# A minibinder against a Brevundimonas VapC toxin

The binder covers a mostly helical surface on a type II toxin-antitoxin system VapC family toxin from Brevundimonas sp. One side is an arginine-rich helix running into a loop. The other is a helical stretch that mixes small and hydrophobic side chains with glutamates. The binder has 73 residues and meets this surface with two helices and its terminal loops.

Target sequence: MSDYLDASALVSVLLGEPTSRAVRAHLRLGSAEPIISSFGVGECSAAIAGLVVMGRKTESEAVALLTALDEWVATSATLGPIRDSDITEANRIVRRFDLKLRLPDAIHVATARRMNARLITLDRRMAAAANALGIACINPTEISV

Starting binder: RRRELTPEEKEEILEELEEEDKLFQESDKELEKAYKELKKAPDGPEKDEALANYKVAFAANMIILFAFLRKPQ

Computed backbone of the complex, before any changes:
Amino acid sequence: MSDYLDASALVSVLLGEPTSRAVRAHLRLGSAEPIISSFGVGECSAAIAGLVVMGRKTESEAVALLTALDEWVATSATLGPIRDSDITEANRIVRRFDLKLRLPDAIHVATARRMNARLITLDRRMAAAANALGIACINPTEISV
Amino acid sequence: RRRELTPEEKEEILEELEEEDKLFQESDKELEKAYKELKKAPDGPEKDEALANYKVAFAANMIILFAFLRKPQ
Repeated sequence: MSDYLDASALVSVLLGEPTSRAVRAHLRLGSAEPIISSFGVGECSAAIAGLVVMGRKTESEAVALLTALDEWVATSATLGPIRDSDITEANRIVRRFDLKLRLPDAIHVATARRMNARLITLDRRMAAAANALGIACINPTEISV
Repeated sequence: RRRELTPEEKEEILEELEEEDKLFQESDKELEKAYKELKKAPDGPEKDEALANYKVAFAANMIILFAFLRKPQ
């Protein structure tokens, strides 16, 4: 079974956040091939661009981080396409009010389900929704190493 | 794809992660120091030197972040 990473997991590593170690440990100790969707790549790019807009990174710094993202996707992950059916399923998921998901989160859940992949996320709300839907999910920060 | 890791290989990876974290923490402190010096520097040659030092510290920090993304062998 492959691992499907949402943007929160990869952003944690790219920015060297405290949660980075747990994600890096999961990726290196596991045998599963990491998948990131084209939507997830876009979310990582937007997070990096947001740091420039907020004045927390220079453009030069952001270009270096985007280069690291592109290199990782090219050498170390499988890029998975989003399909129209993922958006349709995500729409159904957001209409389940007990899950309290926004559409971007529901797209990840729907896409991971379609790929029969384990969802890897740092977002507790997304993980709870995945569990409620019977979708395999891990938050690396909640696993003993 | 990648075969199952032996316990020895897993321990080596955990040691590498600890080393990476220490290097990143040290690099991050140096980057913060260089940034503070850049903000304090008066315009002119002092600011030019502080900017160069900041760029070196940032490049070092990025080298460690690239290591975070490397694929296991």

All structures and outcomes here are computed predictions, with no experimental measurement behind them. Each mutant is made from the current lead, the best design so far, and compared with it. Changes carry forward only when a mutant becomes the lead.

## The arginine-rich helix and its surroundings

With E20Q in place, the binder is predicted to underperform the starting design. Glu20, on the binder's first helix, forms salt bridges with target Arg24 and Arg28. Glutamine has similar reach but no charge, which probably explains why the mutant cannot be placed reliably on the target.

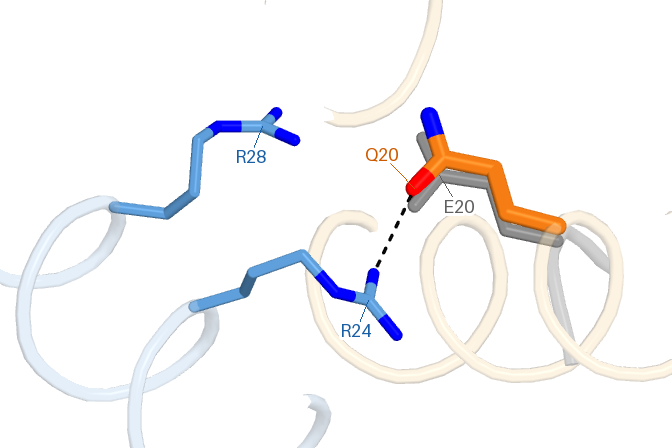
E20Q beside target Arg24 and Arg28, with the old side chain gray, the new one orange and target residues blue. Dashes in these pictures mark polar contacts in a single prediction; the discussion ignores those that don't recur across predictions.

The R2Q mutant is expected to bind less strongly. Arg2, in the binder's N-terminal loop, hydrogen-bonds to the backbone of target Gly30. The mutant's placement is uncertain, so the decline cannot be pinned on that bond.

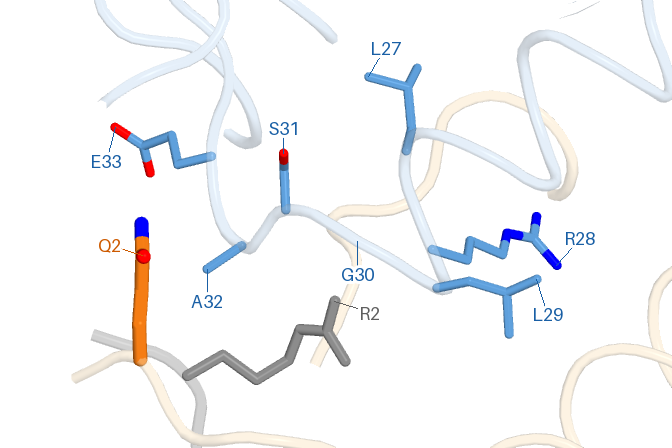
R2Q near target Gly30 and Ser31.

F24Y counts as a predicted setback for binding. Both rings rest against target Gly16 from the binder's first helix. The added hydroxyl finds no new partner, and the contacts alone do not explain the result.

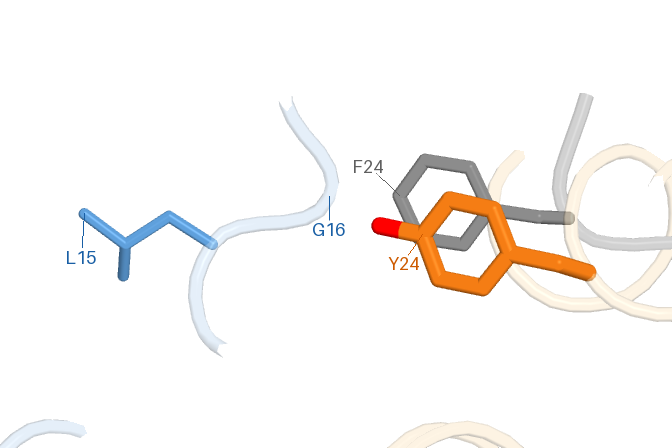
F24Y beside target Leu15 and Gly16.

As a result of F68L, predicted affinity falls. Phe68, near the end of the binder's second helix, lies against target Arg24, and its backbone hydrogen-bonds to target Arg28. The mutant has no dependable bound arrangement; a shorter, branched side chain may fill this space poorly.

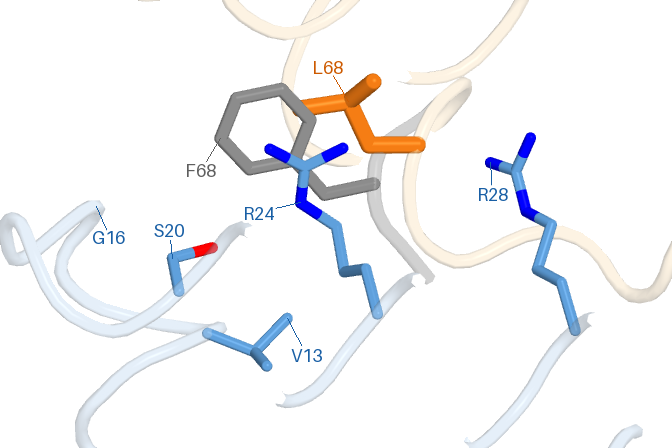
F68L among target Val13, Gly16, Arg24 and Arg28.

With F68Y in place, the modelled binder falls far behind the current lead. It too cannot be docked with confidence. Tyrosine keeps the ring that lies on target Arg24, but its hydroxyl may be too bulky or polar for the site.

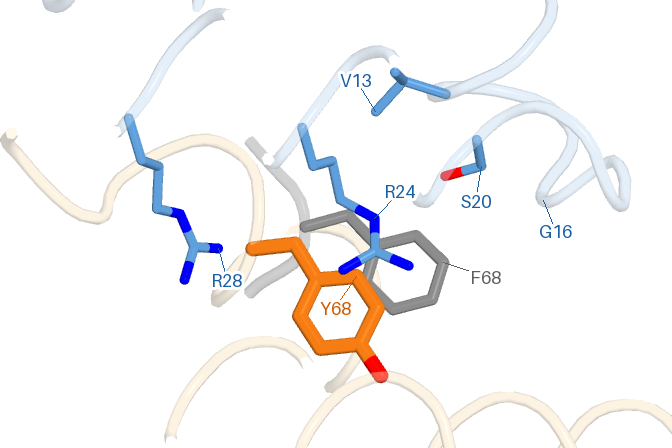
F68Y among target Val13, Gly16, Arg24 and Arg28.

The E20D mutant is predicted to bind much less strongly, and its position on the target is unresolved. Aspartate keeps the charge but is one carbon shorter. Together with E20Q, this suggests that bridging target Arg24 and Arg28 takes both charge and reach.

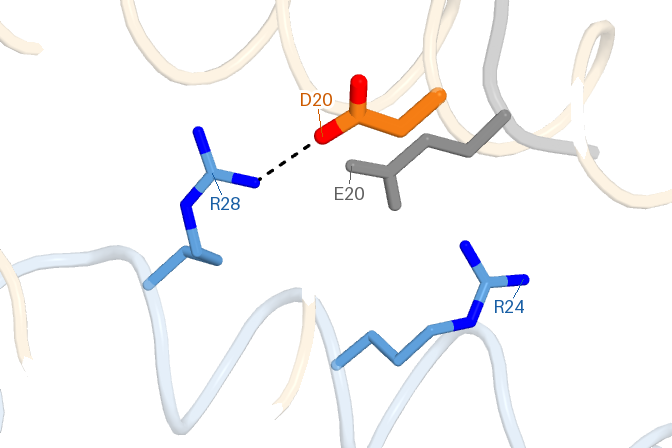
E20D beside target Arg24 and Arg28.

R70E comes out as a loss for computed binding. Arg70, in the binder's C-terminal loop, sits close to the like charge of target Arg28. Reversing the charge could in principle turn repulsion into attraction, but the new glutamate makes no lasting target contact. Why it does worse is unclear.

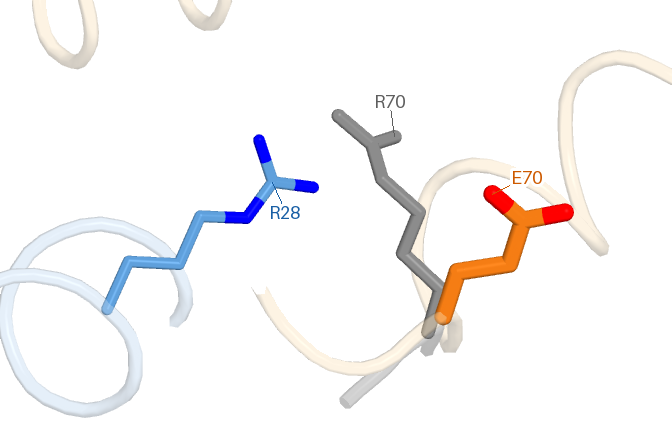
R70E near target Arg28.

L17I brings a gain in predicted affinity and becomes the current lead. Leu17, on the binder's first helix, nestles against target Arg24, Ala25 and Arg28. Isoleucine keeps these contacts, reaches target Arg21 and adds a backbone-mediated hydrogen bond with Arg24, while binder Asp21 stops packing against Arg21. Its shape seems to suit the nonpolar stems of the arginines better.

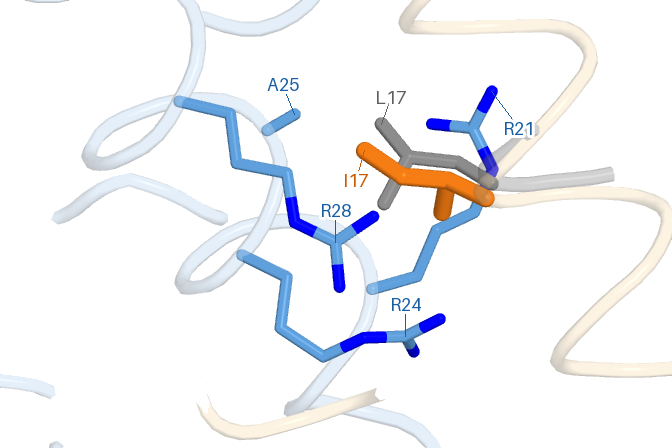
L17I against target Arg21, Arg24, Ala25 and Arg28.

## Contacts along the binder's helices and tails

With F66K in place, the binder appears in the model to outbind the current lead, and replaces it. Phe66, on the second helix, touches target Ala68, whereas lysine holds no stable contact. The contacts do not account for the gain, though a positive charge may suit the neighborhood of target Glu71.

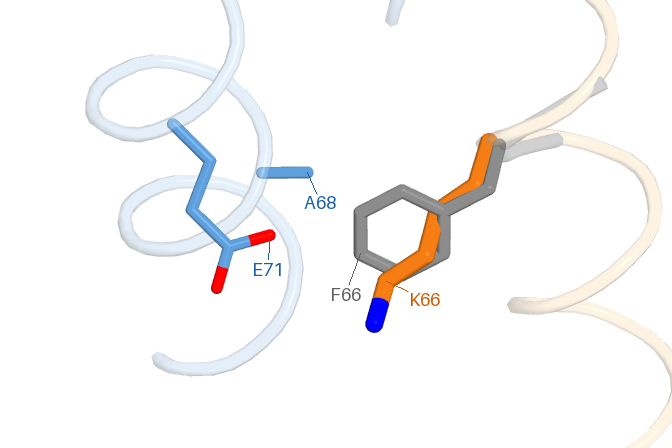
F66K near target Ala68 and Glu71.

The I17V mutant is expected to bind less strongly. Valine touches the same target residues as isoleucine but loses the hydrogen bond with Arg24. Elsewhere, contacts shift both ways: binder Asp21 trades its salt bridge with target Arg21 for packing, and binder Leu69 leaves target Val13 but gains a backbone hydrogen bond with target Trp72. The smaller side chain may let the helix settle differently.

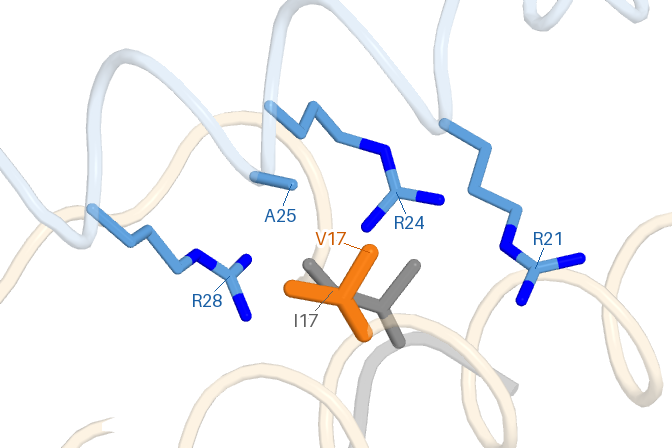
I17V against target Arg21, Arg24, Ala25 and Arg28.

R1S rates as neutral for predicted binding and is not kept. In the current lead, binder Arg1 only grazes target Ser31, and serine has no persistent partner, so little seems to be at stake.

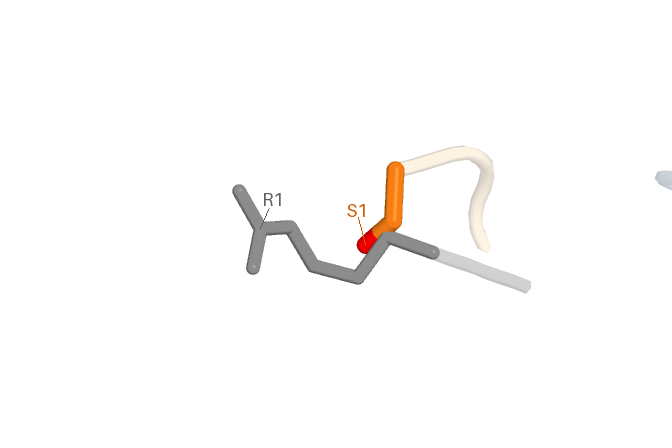
R1S, with no target residue close enough to be drawn.

With F58I/F68M, computed affinity rises, making this mutant the current lead. Both changes are on the second helix. Position 58 shifts from target Glu61 and Ala64 to Ser60 and Glu61. Met68 gives up phenylalanine's contact with target Gly16 but keeps the packing on Arg24 and the backbone hydrogen bond to Arg28. Being flexible and unbranched, methionine may fit where leucine and tyrosine do not.

Elsewhere, binder Leu31 now meets target Glu61, binder Lys66 forms a salt bridge with target Glu71, and binder Leu69 leaves target Ala68 while gaining a backbone hydrogen bond with target Trp72. Neither change is tested alone, so the credit belongs to the pair.

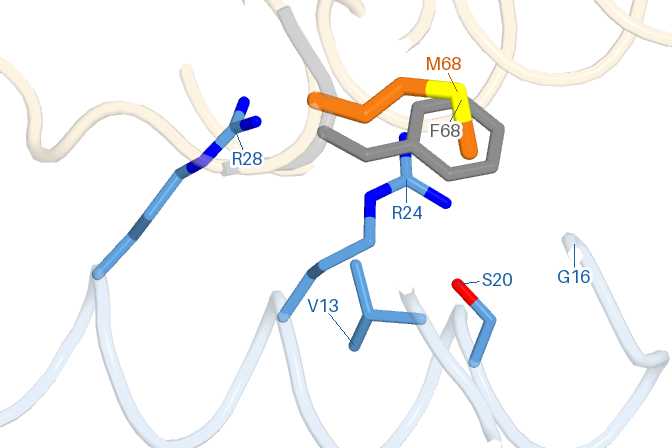
F68M among target Val13, Gly16, Arg24 and Arg28.

With K71V in place, the binder is predicted to outbind the current lead and takes over from it. Lys71, in the binder's C-terminal loop, forms a salt bridge with target Glu33. Valine instead tucks against target Leu27, Pro34 and Ser76. Covering this largely nonpolar patch is probably worth more than a salt bridge from a flexible side chain.

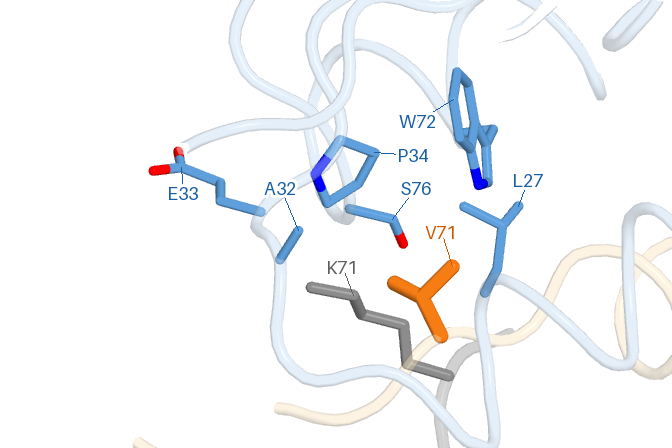
K71V beside target Leu27, Glu33, Pro34 and Ser76.

The L31A mutant is expected to bind far less strongly. Leu31, on the binder's first helix, leans on target Glu61, which alanine does not reach. Binder Ile58 also loses touch with target Ser60, suggesting that the leucine supports the packing of both binder helices here.

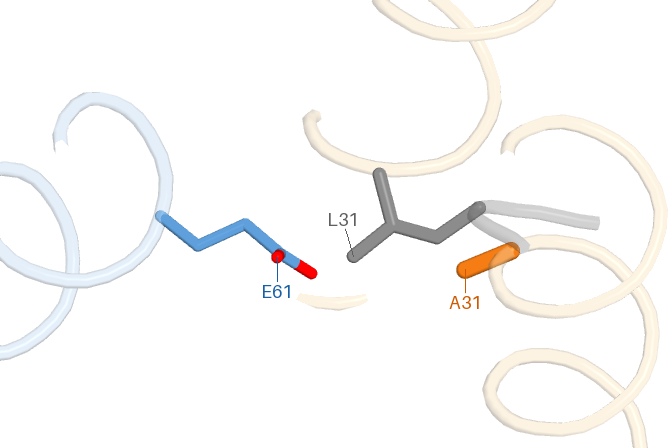
L31A near target Glu61.

## The terminal loops and neighboring helix positions

R2Y is a draw for predicted binding and is not carried forward. Binder Arg2 hydrogen-bonds to the backbone of target Gly30 and rests on Ser31, and tyrosine maintains neither contact. These interactions therefore look dispensable here, leaving the R2Q result unexplained.

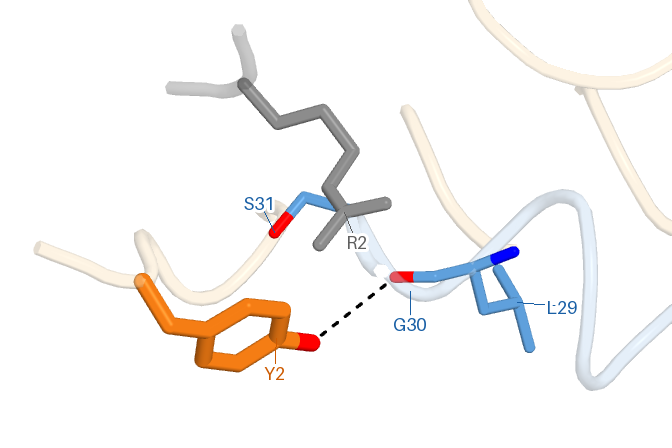
R2Y near target Leu29, Gly30 and Ser31, with the old binder laid onto the new pose.

As a result of I13A/P72N, predicted affinity drops sharply. Ile13, on the binder's first helix, covers target Arg28 and Leu29, and Pro72, in its C-terminal loop, also lies against Arg28. The mutant has no trustworthy placement. Lost nonpolar contact or a looser loop could be responsible, but the effects of the two changes cannot be separated.

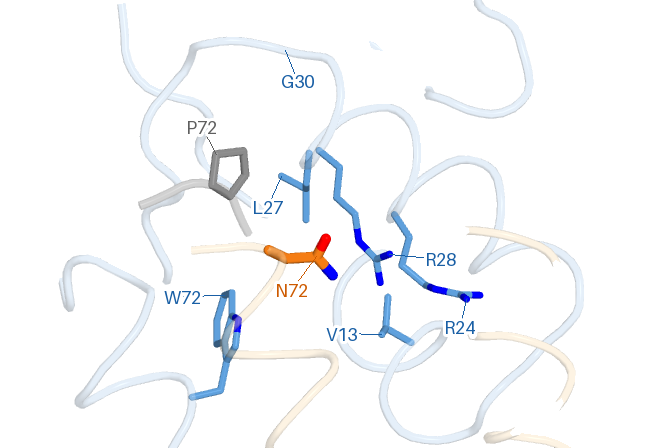
P72N near target Arg24, Leu27 and Arg28, with the mutant laid onto the earlier design's pose.

With R1E/L31A in place, the modelled binder badly underperforms the current lead. Binder Glu1 brushes target Ser31 just as arginine does. Position 31 again loses target Glu61, and binder Ile58 loses target Ser60. Since L31A alone causes a large decline, it is probably enough to explain this one.

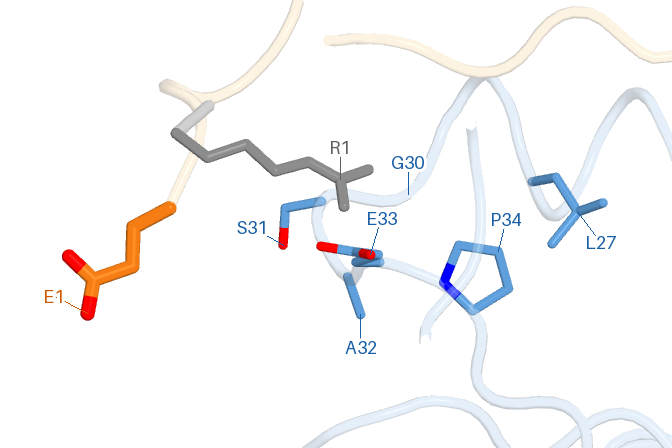
R1E near target Gly30, Ser31 and Glu33.

## What the target wants from a binder

The best design carries L17I/F58I/F66K/F68M/K71V. It is predicted to bind far better than the starting design, and its interface is modelled with confidence.

Final binder: RRRELTPEEKEEILEEIEEEDKLFQESDKELEKAYKELKKAPDGPEKDEALANYKVAIAANMIILKAMLRVPQ

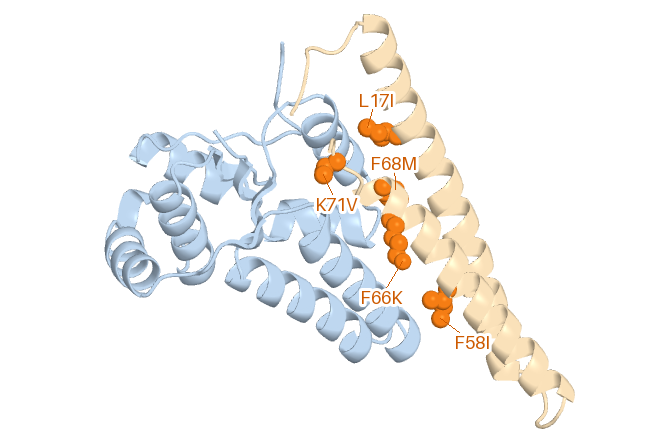
The whole final complex, with the target pale blue, the binder pale orange and side chains that differ from the start as orange spheres.

The predictions favor a binder that surrounds target Arg21, Arg24 and Arg28 with both charge and nonpolar packing. Binder position 20 needs glutamate's charge and length, with Asp21 adding salt bridges, and isoleucine suits position 17 better than leucine or valine. Binder Ile13 and Pro72 flank target Arg28 and are best kept, although they are tested only together.

Along the target's other helical stretch, the predictions favor leucine at binder position 31, against target Glu61, and lysine at 66, near target Glu71. Binder Ile58 and Met68 are favored as a pair, and valine at 71 suits the patch around target Leu27 and Pro34. The N-terminal arginines appear to matter less, since serine at 1 and tyrosine at 2 are each tolerated.

The predictions argue against shortening or neutralizing binder Glu20, trimming Leu31 to alanine, or placing tyrosine at 24, leucine or tyrosine at 68, glutamine at 2 or glutamate at 70. On this arginine-rich surface, an opposite charge seems to help only where it can reach its partner.